User: The target is a helix-turn-helix domain-containing protein: MTLNDQLRHLPKFLTVREVADFTFCHDRTVRRWIRSGTLSALETPEGLRIPRRELRRFLGLQEAS

The starting binder is an antibody Fv: VH: EVQLVQSGAEVKKPGASVKVSCKASGYTFTEGKMHWVRQAPGQGLEWIGGISISIDRTVYRRKFQGRVTMTADTSTSTVYMELSSLRSEDTAVYYCARDSRDTDFEVWGQGTLVTVSS VL: DVQVTQSPSSLSASVGDRVTITCRSSQSHLLYDGDNQLSWYLHKPGKAPQLLIYEVSDRASGVPDRFSGSGSGTDFTLTISSLQPEDFATYYCMQDYIMSYTFGQGTKVEIK

Computed backbone of the complex, before any changes:
Amino acid sequence: MTLNDQLRHLPKFLTVREVADFTFCHDRTVRRWIRSGTLSALETPEGLRIPRRELRRFLGLQEAS
Amino acid sequence: EVQLVQSGAEVKKPGASVKVSCKASGYTFTEGKMHWVRQAPGQGLEWIGGISISIDRTVYRRKFQGRVTMTADTSTSTVYMELSSLRSEDTAVYYCARDSRDTDFEVWGQGTLVTVSS
Amino acid sequence: DVQVTQSPSSLSASVGDRVTITCRSSQSHLLYDGDNQLSWYLHKPGKAPQLLIYEVSDRASGVPDRFSGSGSGTDFTLTISSLQPEDFATYYCMQDYIMSYTFGQGTKVEIK
């Protein structure tokens, strides 16, 4: 299963925790990416949400057919 | 108290496989990641890979891709690392290490010596 | 693969000396935010490695304040302000980034 295929199994909007688990890094690192503007996130009443399409862009992946 | 307890030393012949266990206690097992790091005699520390237990996602250093498998058993709070097609260069002490999502490798197992010899 | 190079490879020092160890990363994956996460570990023969510094400069729990970390970009430094007898060890930096963790080759600190 490719990395892009694995992304498709994720929700359309991810929490910081879900991004950290997928990218194999720390929640603190993901929050730093968001704070620096390197990774775009939406602020919602439930907390930060990262669109799956944004994570795909951040990782340099293309949407597969 | 967070603890990681590893299985005992192994002696293997070239071409065999080894499976090292790492039993975790003192924290919520599914939180965070478990990493494996080794040190061959006279060499530095080398990251092998790890597992993000909550989503059963493994990441391996490219050098080990195809020879290593990491798994987790949530019922026993144990992570396993299996290394196949062993060579003499795989002789090393193997460590499991946990990160806590906000720090790096803060808690380490005691190490497991794997000796590969004819 | 990220290359992480420590300097020096080894050194000898006396108790009370100020010791500085440098870590340099060579990998383009650092372009994500300009500063990747870097940590420092102490490793003594027969023992598991011990985390000293994470996030470049944050001391881990129980680590004496004589240990400090600094740096940014690709260049990072561990400083021991006053070397103690128990500080004889090999020191490793570790660079982490997306889906990858890389240790430096190590710096052996020997007490004269």

Where do they meet?

Expert: The site centres on the target's F24, C25 and H26 loop and the surrounding helices, which offer hydrophobic residues such as F22 and F58 and charged ones such as R17, D21 and R28. HC and LC mark the binder's heavy and light chains, each numbered sequentially rather than by an antibody scheme. All structures and binding effects here are computed, not measured.

User: The first design is HC R101G. This CDR-H3 arginine lies against the target's R17, a like charge, and forms a backbone hydrogen bond with D27. What happens?

Expert: Predicted binding stays about the same. Glycine keeps the backbone bond and loses the R17 contact, while HC D99 gains a hydrogen bond to target H26. Relief of repulsion may offset the lost packing.

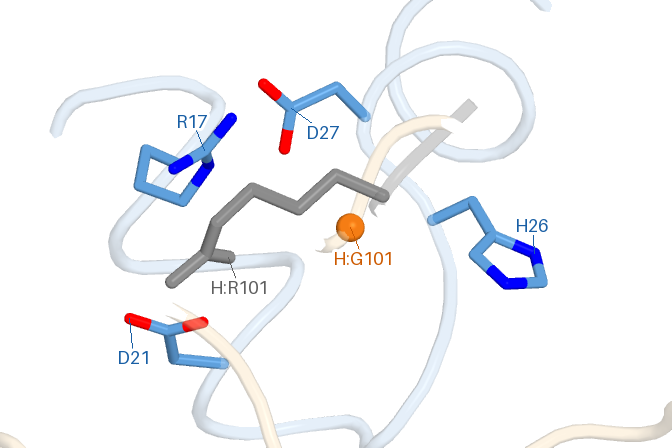
HC R101G near target R17 and D27, with the old side chain gray, the new residue orange and target residues blue. Dashes in these pictures mark polar contacts in a single prediction; the text follows the consensus of the predictions, so the two can differ.

User: What about HC K33V/LC Y32N? The CDR-H1 lysine contacts target F24 and C25 and hydrogen-bonds to the C25 backbone; the CDR-L1 tyrosine rests against target F58.

Expert: The modelled interaction gets weaker. Valine retains only F24, and asparagine makes no steady contact, although LC L31 picks up F58. The shorter side chains probably reach too little of the target, but their effects cannot be separated.

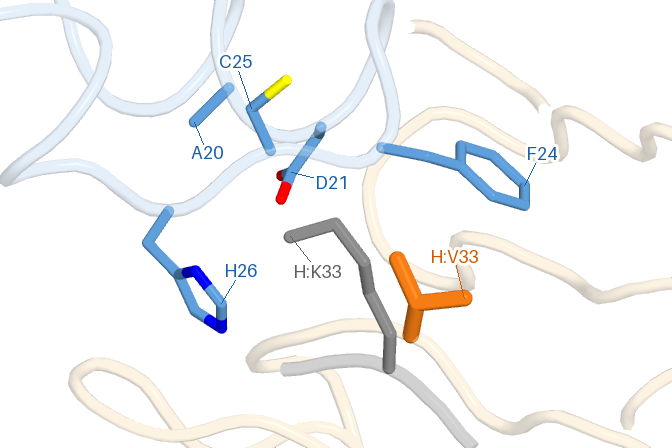
HC K33V beside target D21, F24 and C25.

User: LC Y54D changes a framework tyrosine that only grazes target R28. Does it matter?

Expert: It makes little difference to predicted binding. Aspartate forms a salt bridge with R28, and the HC D102 backbone also bonds to that arginine. LC E55 and LC D58 already pair with R28, so another acid may add little.

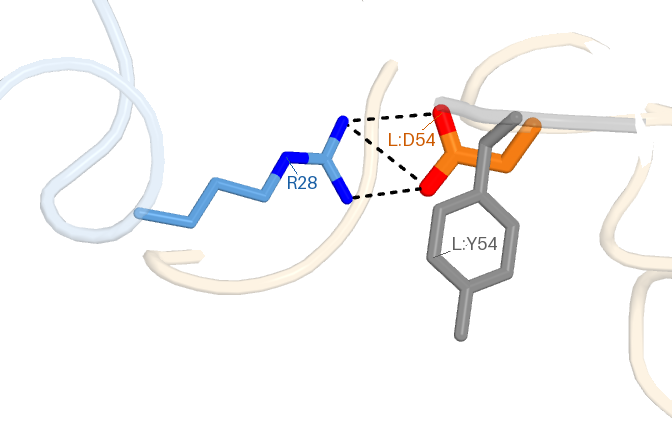
LC Y54D beside target R28.

User: How does HC K33Y fare, replacing the lysine against target F24 and C25?

Expert: It is predicted to impair binding. Tyrosine contacts target D21 and F24 and hydrogen-bonds to the A20 and C25 backbones. However, HC S54, R101 and T103 lose their hydrogen bonds to target D21, D27 and H26, respectively, suggesting that the ring unsettles the surrounding interface.

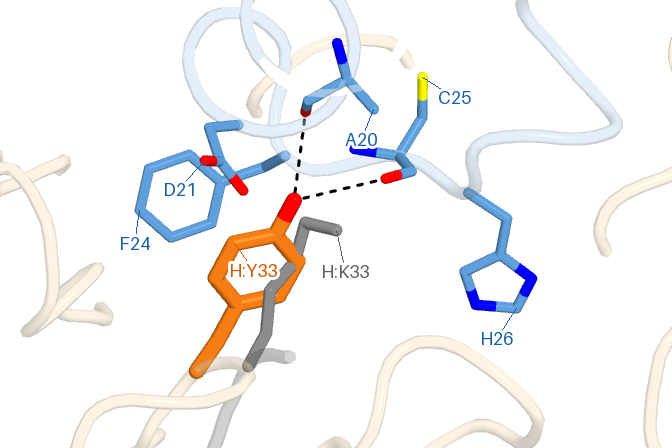
HC K33Y among target A20, D21, F24 and C25.

User: In CDR-H2, HC R57 lies against target F22 and hydrogen-bonds to its backbone and to Q6. What does HC R57L do?

Expert: The modelled interaction is essentially unchanged. Leucine gives up those bonds but fits against target Q6, F22 and F24. Nonpolar packing seems able to stand in for the polar contacts.

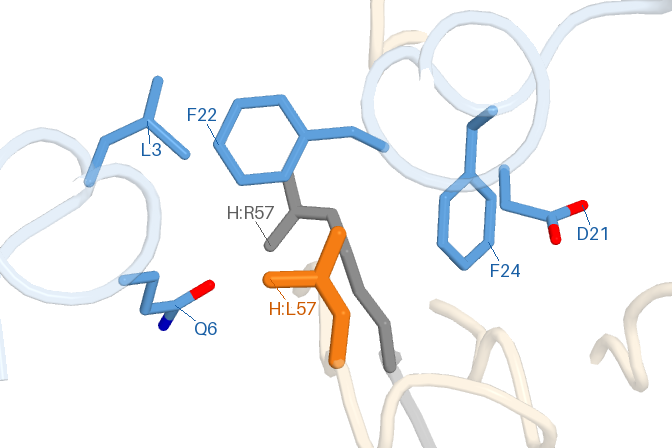
HC R57L near target Q6, F22 and F24.

User: Next is HC D99N/LC M99Q. The aspartate skims target H26, while the CDR-L3 methionine sits among target L3, T23 and L59, with a backbone bond to T23.

Expert: This pair weakens the modelled interaction. Asparagine hydrogen-bonds to H26, and HC E31 gains a salt bridge with target R17, but glutamine keeps only the backbone bond. Losing methionine's hydrophobic packing is a plausible cause, though neither mutation is tested alone.

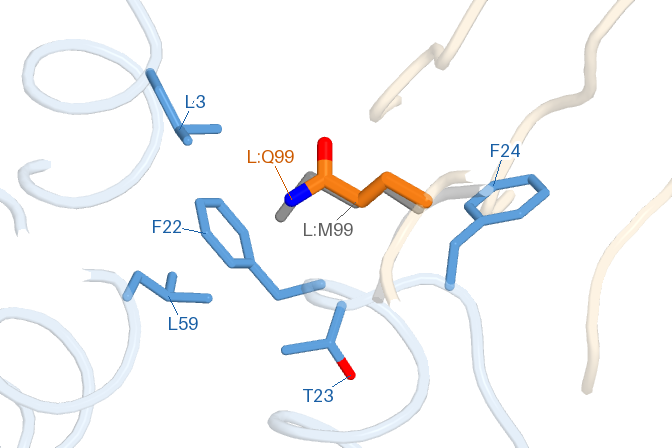
LC M99Q near target L3, T23 and L59.

User: And HC I55H/HC R57Y? The isoleucine contacts target D21 and F22, and the arginine engages Q6 and F22.

Expert: Together they are predicted to impair binding. This design cannot be placed on the target with confidence, so its contacts offer no explanation, and neither mutation can be singled out.

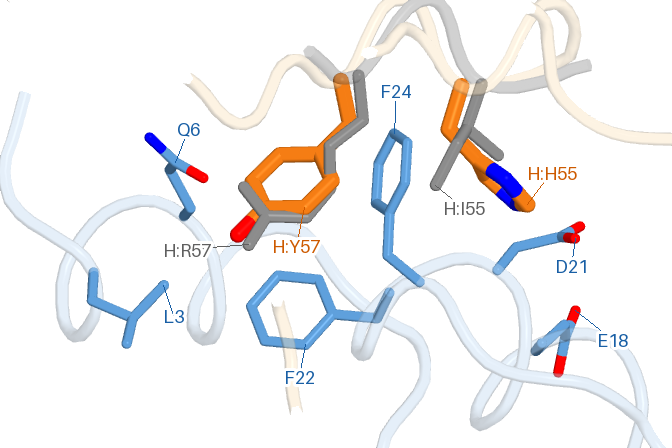
HC I55H/HC R57Y with target Q6, D21, F22 and F24.

User: HC R101E reverses the charge of the arginine that touches target R17 and bonds to the D27 backbone. What follows?

Expert: There is no appreciable change in predicted binding. Glutamate makes a salt bridge with R17 but sits near the negative D27 and loses the backbone bond. It appears to trade one repulsion for another.

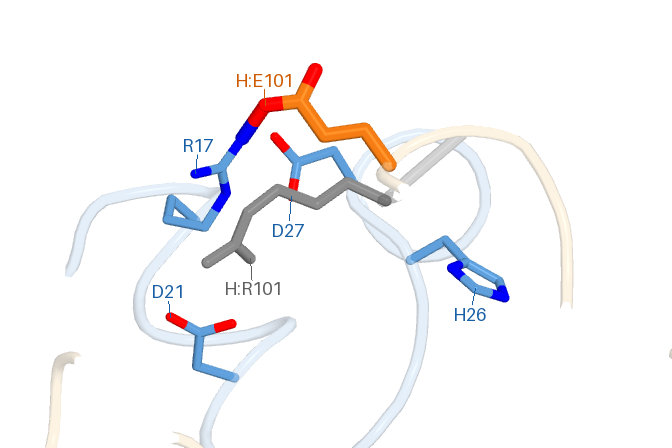
HC R101E near target R17 and D27.

User: What if HC K33M replaces the lysine at target F24 and C25?

Expert: The modelled interaction gets weaker, leaving the start as the best design so far. Methionine touches F24 but loses C25. Valine, tyrosine and methionine all lack lysine's positive charge, which may matter near target D21.

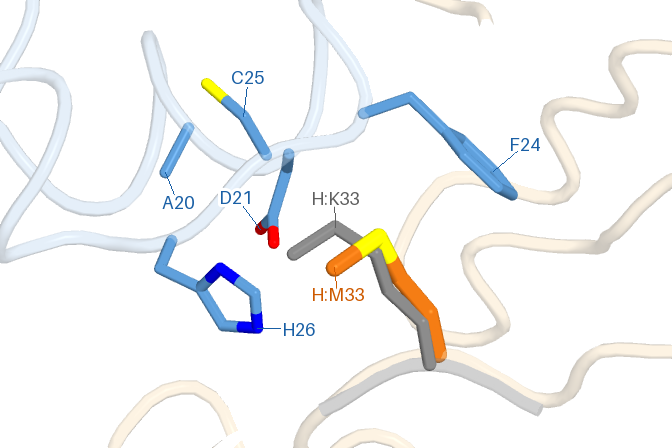
HC K33M beside target D21, F24 and C25.

User: LC D96S/LC Y101A changes CDR-L3. The aspartate hardly reaches target H26; the tyrosine lies against F24 and hydrogen-bonds to its backbone. How does it compare?

Expert: It is predicted to improve binding and is carried forward as the best design so far. Neither new residue contacts the target steadily, but LC Q37 now meets target C25 and H26 and hydrogen-bonds to the H26 backbone. The smaller side chains may let that loop settle closer, though the credit belongs to the pair.

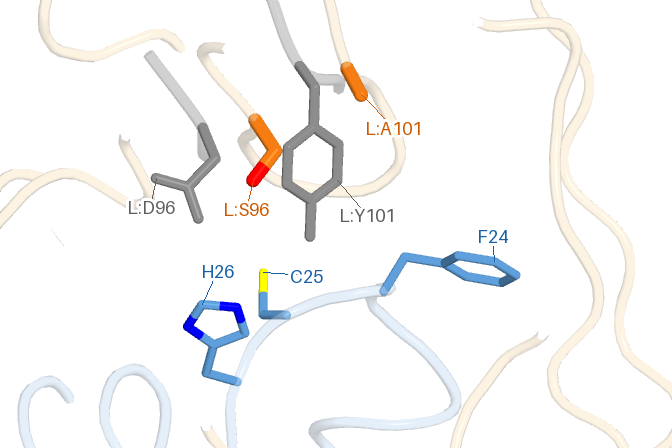
LC D96S/LC Y101A near target F24, C25 and H26.

User: In that design, HC R101 touches target R17 and D27 and bonds to the D27 backbone. What about HC R101P?

Expert: Predicted binding holds level. Proline preserves the backbone bond and some R17 contact, suggesting that arginine's charge is dispensable.

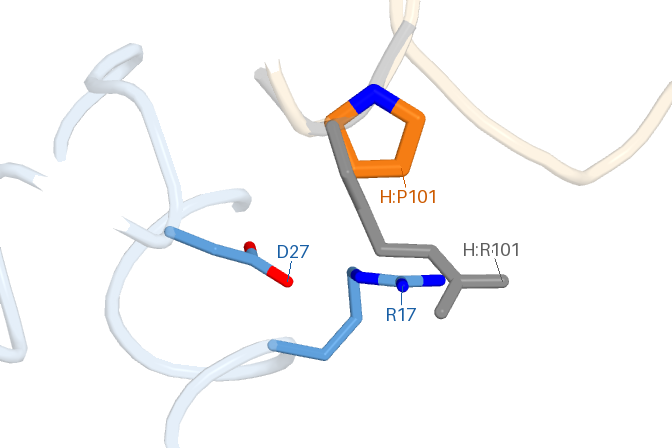
HC R101P beside target R17 and D27.

User: HC I51V shortens a CDR-H2 residue in marginal contact with target F24. Is there an effect?

Expert: The modelled interaction stays much as it is. Valine is just as peripheral to F24, so the missing methyl group probably contributes little.

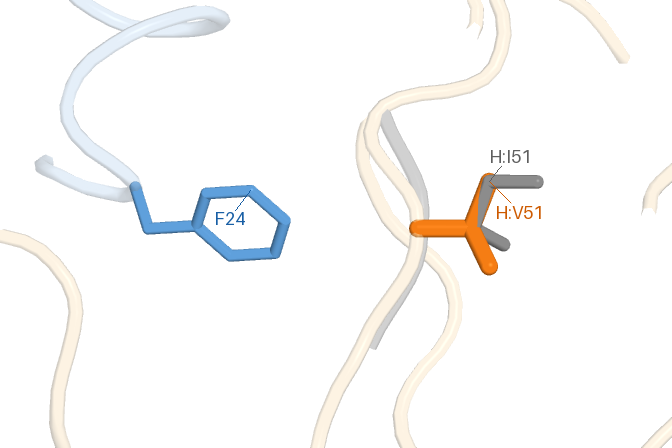
HC I51V near target F24.

User: What does HC R101G do on this background, removing the side chain against target R17 and D27?

Expert: Again, predicted binding is about the same, and arginine stays. Glycine loses the packing but keeps the D27 backbone bond. Taken with glutamate and proline, this suggests little side-chain preference here.

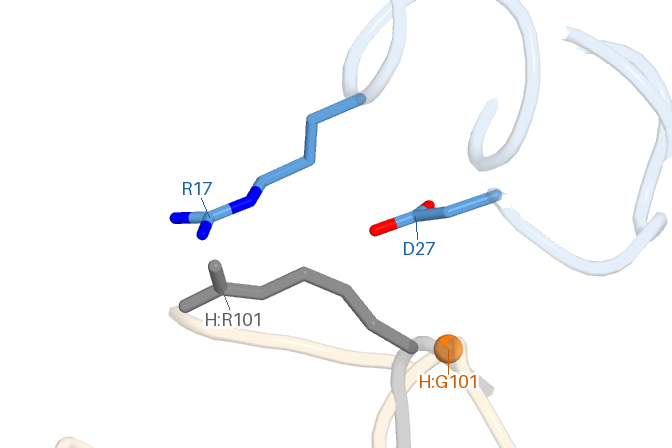
HC R101G beside target R17 and D27.

User: How about HC R57F, replacing the arginine that hydrogen-bonds to target Q6 and the F22 backbone?

Expert: The modelled interaction gets stronger, and the mutation joins the best design so far. Phenylalanine nestles against target L3, Q6, F22 and F24, while LC I98 regains contact with target L59. The ring probably fills this largely hydrophobic patch more fully than leucine, although leucine is tested on an earlier background. Tyrosine appears only with HC I55H, so it is not a clean comparison.

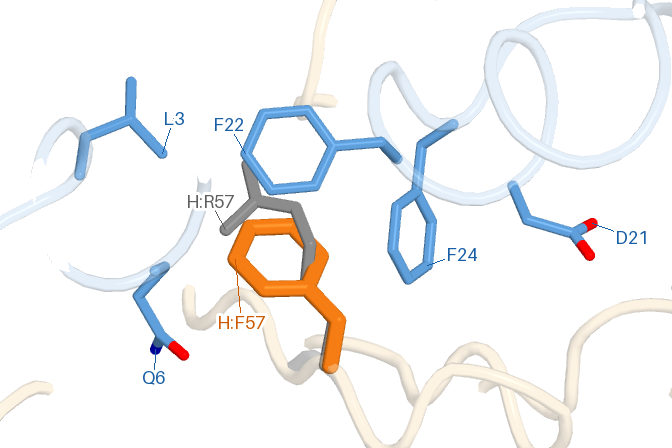
HC R57F among target L3, Q6, F22 and F24.

User: HC S54Y replaces a CDR-H2 serine that hydrogen-bonds to target D21. What is the result?

Expert: It is predicted to improve binding and is kept. Tyrosine lies against target R17, which also gains a hydrogen bond from the HC T30 backbone. HC S52 switches from the backbone of target D21 to its side chain and leaves F24, HC K33 loses its bond to target C25, and LC D33 bonds to target S36. Aromatic rings pack well against arginine, which may explain the gain together with these shifts.

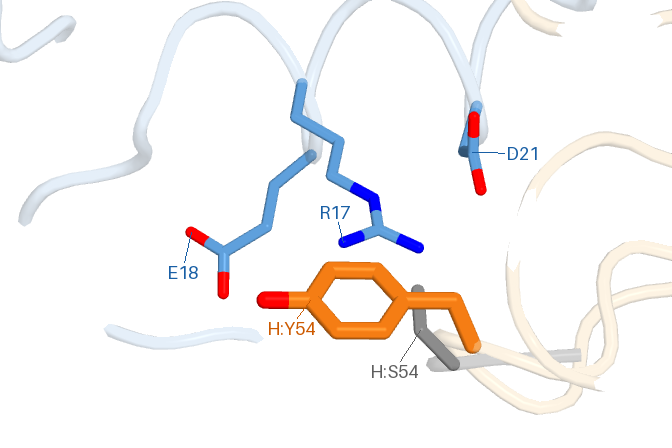
HC S54Y near target R17, E18 and D21.

User: Which design is best overall?

Expert: HC S54Y/HC R57F/LC D96S/LC Y101A, whose predicted binding is far better than the start's, with a confidently modelled interface: VH: EVQLVQSGAEVKKPGASVKVSCKASGYTFTEGKMHWVRQAPGQGLEWIGGISIYIDFTVYRRKFQGRVTMTADTSTSTVYMELSSLRSEDTAVYYCARDSRDTDFEVWGQGTLVTVSS VL: DVQVTQSPSSLSASVGDRVTITCRSSQSHLLYDGDNQLSWYLHKPGKAPQLLIYEVSDRASGVPDRFSGSGSGTDFTLTISSLQPEDFATYYCMQSYIMSATFGQGTKVEIK

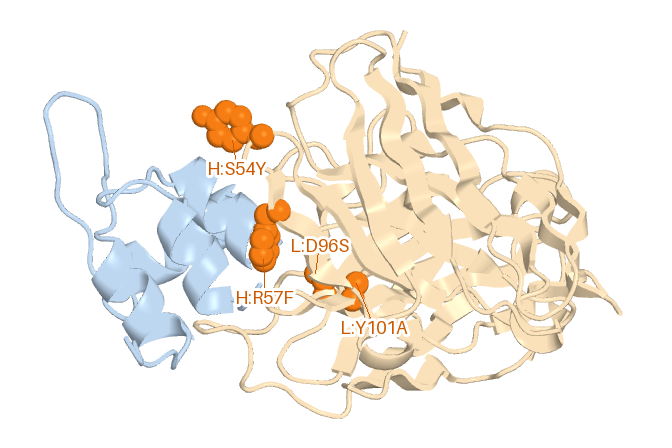
The whole final complex, with the target pale blue, the binder pale orange and the side chains that differ from the start as orange spheres.

User: What does this target want from a binder?

Expert: The predictions favor hydrophobic packing around target L3, F22 and F24, supplied by phenylalanine at HC 57 alongside HC I55, HC V59 and LC M99, with LC I98 and LC Y32 covering target F58. They favor tyrosine at HC 54 against target R17, and lysine at HC 33, which forms a salt bridge with target D21 in the final design. Small residues at LC 96 and LC 101 are preferred as a pair, apparently letting LC Q37 reach the target's central loop.

LC E55 and LC D58 complement target R32 and R28, but adding an acid at LC 54 or changing the charge at HC 101 brings no predicted gain. The predictions argue against replacing HC K33 and, less certainly because the evidence comes from paired mutations, against polar replacements for LC M99, LC Y32 and HC I55.